Mutating a minibinder against a putative methyltransferase

The target is a putative methyltransferase: MSAPPELPELVIRALRMSLHRGYVQASRTETGRLLATLAATRSGTIAEAGTGCGVGAAWLRSGAPKDTRVITAELDPELAHCVMDMFSDDDIDVIHADWAELGQHGPFSLVFLDAGSAAKFPREQIVDLVDTGGMIVLDDFTPCASWPPLSAGRVDVLRQDWLADERFTSVDVMVAEDTSVIIAVRR

The starting binder is: MSKSSKELRELLKGFLKQMRKKPDLREEYREFLKAMKEGDPEKMLEVFDRVLEKNPELKEELGAKSFRKIRNFLEMMVILKKREER

Predicted structure:
């Protein structure tokens, strides 16, 4: 991906947190730039399920319009508290919450989560987070050109089910040599 | 130490173990360990990418997801080091 080398200061703070904690689940910078770009088109409320060390939330906040709310939920109370403190002045709502509590803040204009998180919940619960025109962004797939999609030589059922869901207009986007993202817009 | 630090250690351990099993990667193994000791993430990332070029099957043996996590972490280290040098 061609891009200026500079990263938003908010993202740099989250990357420092990730490094300090040895956190390996942070989104790639290429995914982050996509998130910021998509967020720039959104009004209302943007949600992330699974804050981690805040890299995804930082990208979303960096791209989103000033009047668009950014909320991110983290189940680990220690991590949620640390990231909440790190972002205290940055117009990012960090909540120590599970999936059900996040949903109470919906519906959302955009929901961001990774494939691992999406696999843990009934797909209908994720679908219900957005209304018509709402966007779901699923991170952390290995690029694959075939149909059905494959993961480690087997059909990637999660990816297949999202891409084939007729309630959405969707695409699988290779953002890096090793990373693919699903963007799904509810019809 | 956090759960995140444990996962990072296990990923790096697995990577180093697989490299050590490959005779054609002996030089890269030594270079990577040296770069780790010296705190040189740019060299670590350079060696990591060269390992993949020389031995593409290693990606499948480690698992594509594990490989991606390691590379992403090394890239984060490079980004932060370059920022501090400005």

All structures and outcomes here are computed, and none has been tested by experiment.

The first mutant changes the binder's E to L at position 7, E to R at 53, K to R at 69 and E to D at 84. E7 and K69 rest against target V24, while the other two make no lasting contact. Predicted binding is improved, and this becomes the running best. L7 and R69 now reach target Q25 as well, and D84 forms a salt bridge with target R16. Leucine probably suits the nonpolar V24 better than glutamate does, though no mutation is tested alone.

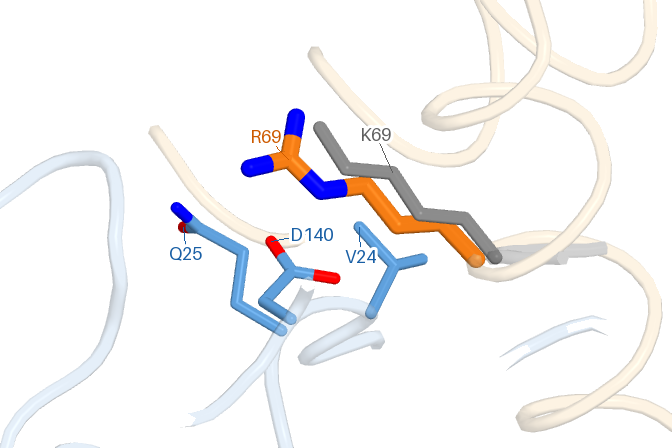
K to R at 69 near target V24, Q25 and D140, with the old side chain gray, the new orange and the target blue. Each close-up shows one of several predicted models, with close polar atoms joined by dashes; the description keeps to bonds found in a majority of the models.

Next come K to E at position 65, F to M at 67, R to K at 68 and F to M at 73. K65 and F67 graze target D140 and D178, respectively. R68 forms a salt bridge with target D140 and hydrogen bonds with T142 and the backbone of D140 and D178, while F73 lies against target L19 and G22 through V24. The mutant ranks far worse. K68 keeps the salt bridge but loses T142, M73 loses target G22 and Y23, and E65 puts negative charge beside D140. Any of these could contribute.

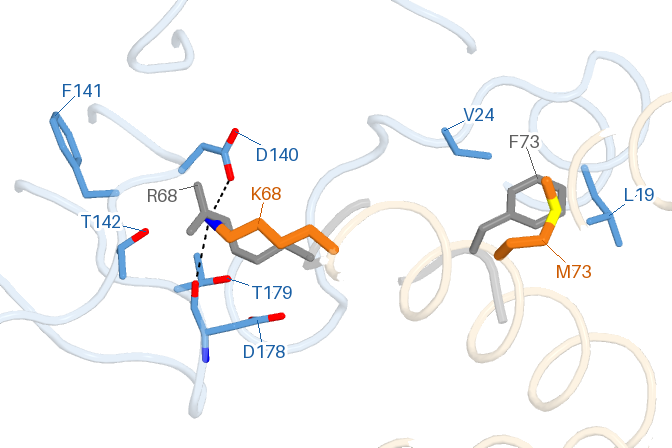
R to K at 68 and F to M at 73, with target L19, V24, D140, T142 and D178.

Another mutant takes A to L at position 64, which brushes target T142, and R to Q at 68, the hub of those hydrogen bonds. It underperforms the running best in silico. L64 adds little, and Q68 merely leans on target D178. Binder K65 takes up a salt bridge to D140, apparently without replacing what arginine supplied.

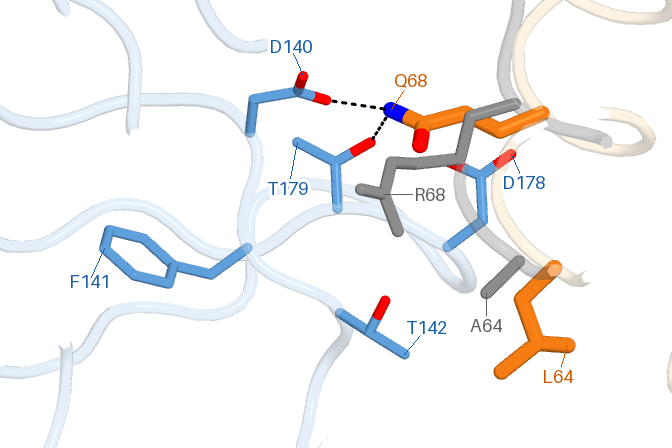
R to Q at 68 and A to L at 64, near target D140, T142 and D178.

Now L goes to A at position 8 and L to P at 80. L8 touches target G22 and V24, and L80 sits against the target helix at I12, L15, R16 and L19. Predicted binding is sharply reduced. The complex can no longer be modelled reliably, plausibly because proline disrupts the binder's helix while alanine removes nonpolar surface.

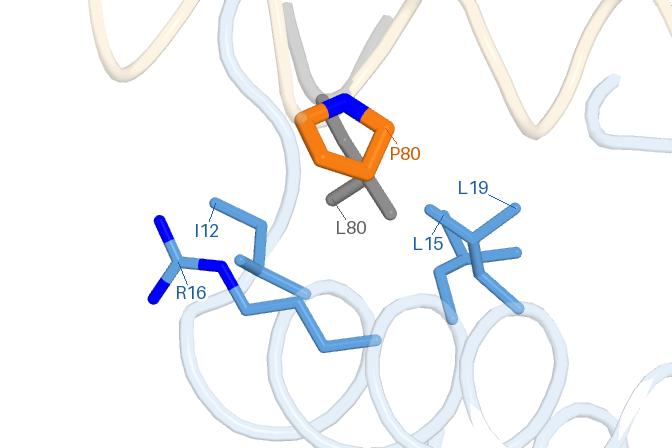
L to P at 80, with target I12, L15, R16 and L19.

The following mutant has K to Y at position 3, S to D at 4, L to V at 80 and R to T at 83. K3 is away from the interface, S4 touches target Y23, L80 meets the target helix, and R83 pairs with target E9. Predicted binding is about unchanged. V80 loses target I12 and T83 loses the salt bridge, but binder M77 and I79 gain contacts with target L19 and L15, which may compensate.

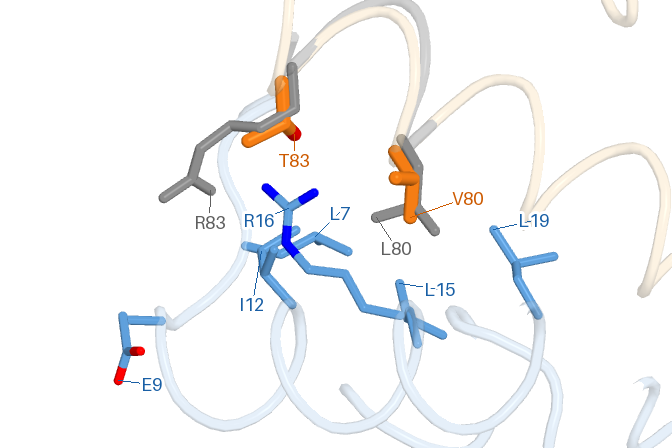
L to V at 80 and R to T at 83, with target E9, I12, L15, R16 and L19.

Consider S to K at position 5 with L to I at 80. S5 makes a backbone hydrogen bond to target R21, and L80 covers the same helical patch. This pair outperforms the running best in silico and replaces it. K5 rests against R21 without that bond, I80 keeps all of leucine's partners, and binder A64 settles against target T142. Isoleucine may fit more snugly, but the contacts do not show which mutation helps.

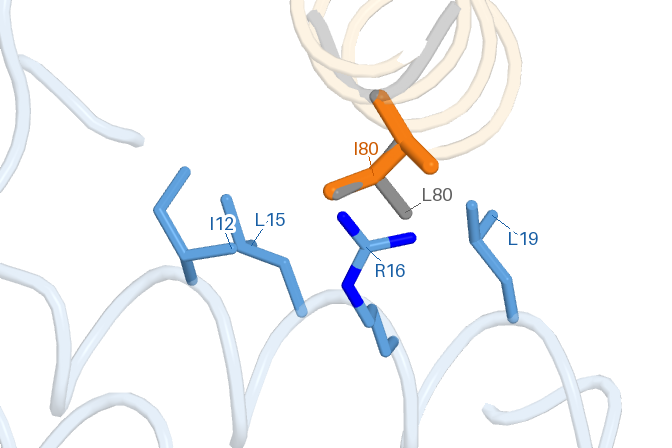
L to I at 80, with target I12, L15, R16 and L19.

S to D at position 4, beside target Y23, is then combined with E to D at 38, outside the interface. The pair is predicted to be harmless, and the running best stays. D4 keeps Y23 and adds a salt bridge to target R21. Such a bridge may be worth little once the cost of shedding water is paid.

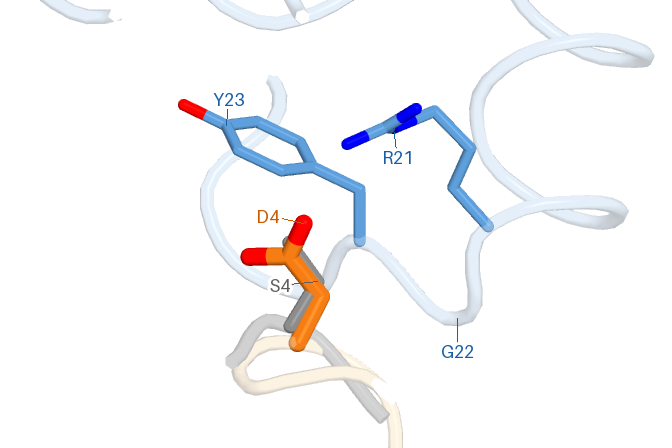
S to D at 4, with target R21, G22 and Y23.

L to V at position 7 and L to S at 11 alter leucines that both touch target V24. Predicted affinity is lower. V7 contacts target G22 instead, and S11 only skims the surface. The smaller side chains likely leave V24 less well covered.

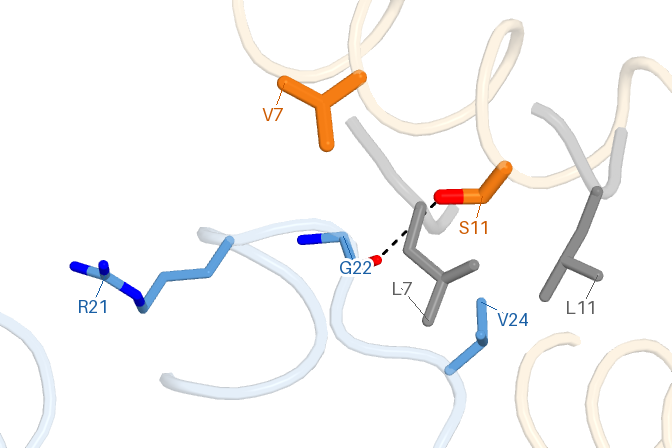
L to V at 7 and L to S at 11 near target R21, G22 and V24, with the old binder overlaid on the new pose.

The next mutant carries L to F at position 11, K to Y at 65, F to L at 67 and R to E at 69. On the target, L11 touches V24, K65 grazes D140, F67 meets D178, and R69 lies along V24 and Q25. The set is predicted to be very harmful. Y65 gains a hydrogen bond to Q25, but F11 hardly reaches V24, L67 loses D178, and E69 brings its negative charge near D140. Repulsion and looser packing are both plausible causes.

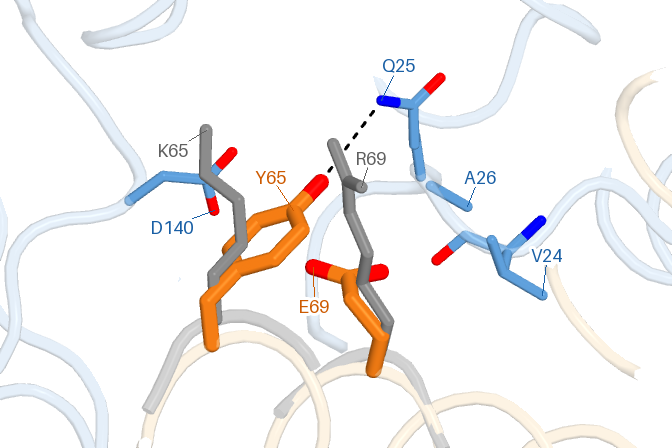
R to E at 69 and K to Y at 65, with target V24, Q25 and D140.

Now S becomes M at position 4, next to target Y23, and R becomes K at 68, between target D140 and D178. The result ranks far worse. M4 moves to target L19, and neighbouring binder residues lose contacts with target R21, G22 and V24. K68 again keeps the salt bridge but loses the hydrogen bonds to T142 and the D140 backbone, suggesting that charge cannot stand in for arginine's broad guanidinium group.

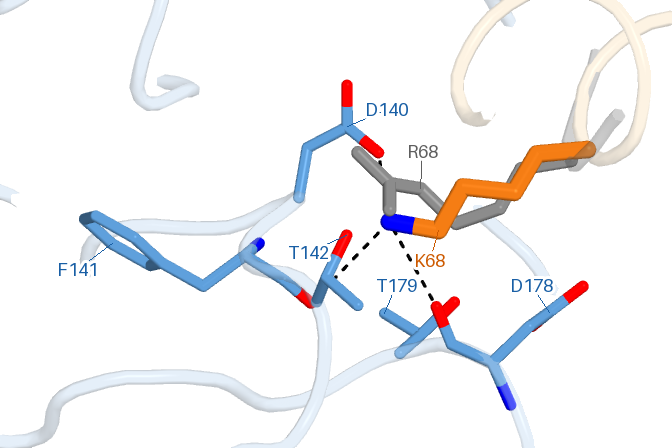
R to K at 68, with target D140, T142, D178 and T179.

Another mutant has L to I at position 8, F to L at 67, F to L at 73 and D to T at 84. On the target, L8 touches G22 and V24, F67 meets D178, F73 spans L19 to V24, and D84 pairs with R16. Predicted binding is reduced. I8 keeps only G22, L73 keeps only V24, L67 loses contact and T84 loses the salt bridge. As with methionine earlier, leucine at 73 seems unable to cover what the aromatic ring does.

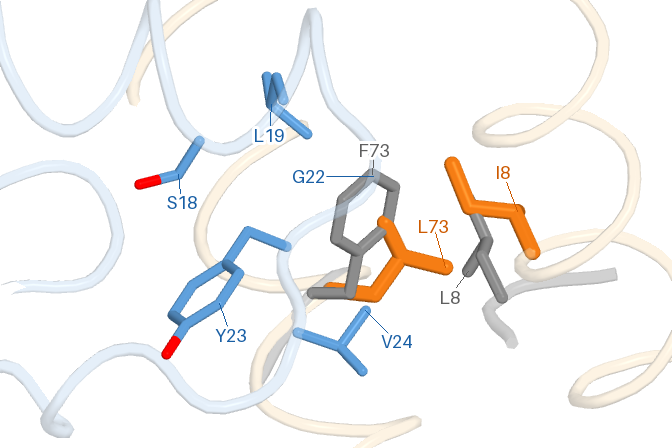
F to L at 73 and L to I at 8, with target L19, G22, Y23 and V24.

Then come S to L at position 4, L to V at 7, M to F at 76 and I to M at 80. S4 and L7 touch target Y23 and V24, respectively, M76 sits among target L15, S18, L19 and A26, and I80 meets the target helix. Predicted affinity is much lower. L4 and V7 give up those partners, F76 loses S18, and M80 loses L15. The new side chains remain nonpolar, so poor shape is a likely explanation.

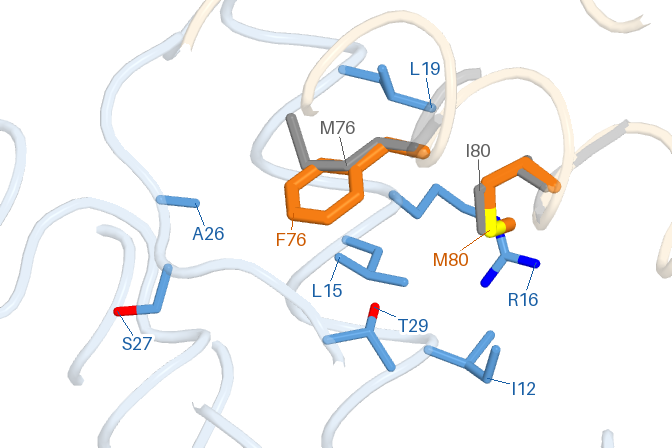
M to F at 76 and I to M at 80, with target I12, L15, R16, L19 and A26.

The following mutant combines K to E at position 5, R to K at 68, M to S at 76 and I to F at 80. K5 rests on target R21, R68 bonds around target D140, and M76 and I80 cover target L15 and L19. It underperforms badly in silico. The binder shifts, E5 loses contact, S76 scarcely reaches L15, and F80 loses target I12. K68 pairs with target D139 and D140 but leaves D178. Weakening several anchors together probably explains the movement.

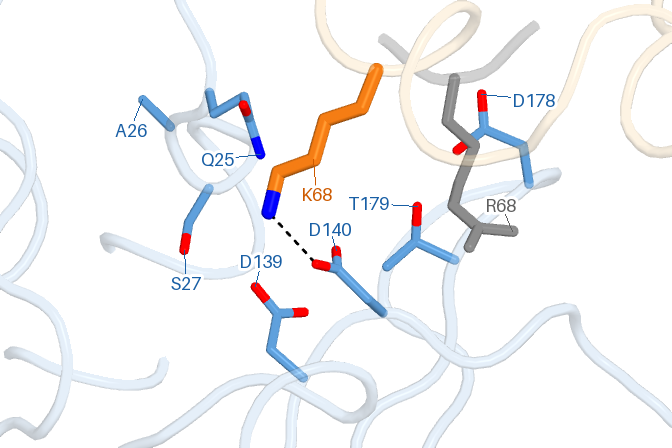
R to K at 68, with target D139, D140, D178 and T179.

Next, S goes to D at position 2, A to L at 64, K to T at 65 and R to Q at 68. S2 and K65 graze target R21 and D140, respectively, A64 touches target T142, and R68 holds its usual network. This mutant ranks worse. D2 and L64 change little, T65 loses contact, and Q68 holds only target D178. The missing arginine is again the likeliest cause.

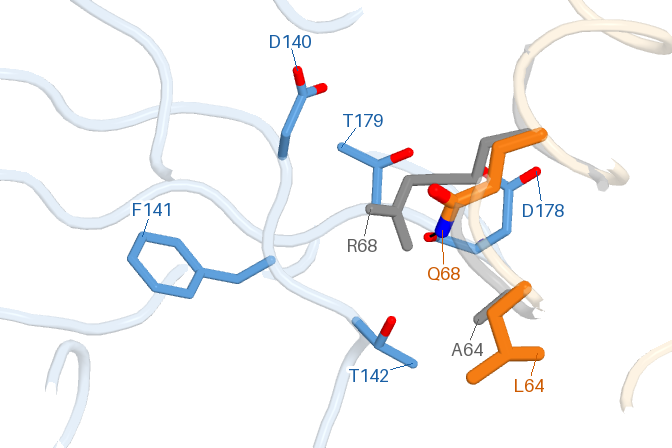
R to Q at 68 and A to L at 64, with target D140, T142 and D178.

L to V at position 11, against target V24, is paired with R to E at 68, amid the target's aspartates. The pair is predicted to be harmful. V11 keeps V24 and adds target G22, while E68 loses the hydrogen bonds and salt bridge and faces the like charge of D178. The contacts do not explain why the lysine mutants fare worse still, though their accompanying mutations may matter.

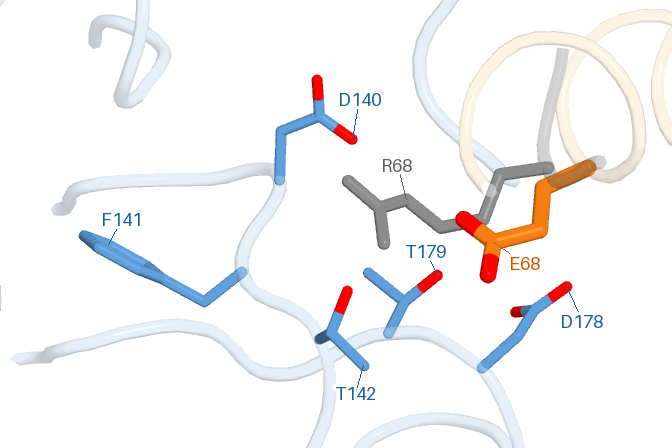
R to E at 68, with target D140, T142 and D178.

The best design overall carries the first mutant's four mutations plus S to K at 5 and L to I at 80. It ranks better than the start, with a confidently predicted interface: MSKSKKLLRELLKGFLKQMRKKPDLREEYREFLKAMKEGDPEKMLEVFDRVLRKNPELKEELGAKSFRRIRNFLEMMVIIKKRDER

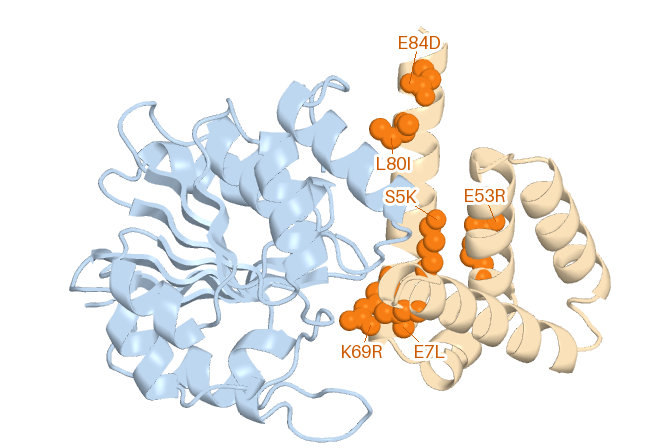
The final complex, with the target pale blue, the binder pale orange and side chains that differ from the start as orange spheres.

For this target, the predictions favor arginine at binder position 68, bonding with target D140, T142 and D178; every mutant that replaces it ranks worse. They favor leucines at 7, 8 and 11 around target V24, phenylalanine at 73 across target L19 to V24, and methionine at 76 with a branched aliphatic residue at 80 against the target helix from I12 to L19. The best design also has R69 along target V24 and Q25, and salt bridges from binder E75, R83 and D84 to target R28, E9 and R16, although peripheral bridges seem less decisive. Because the mutations come in groups, these preferences remain inferences. The predictions argue against acidic side chains at 65, 68 or 69 near the target's aspartates, smaller side chains around V24, aromatic rings at 76 or 80, and proline in the contacting helix.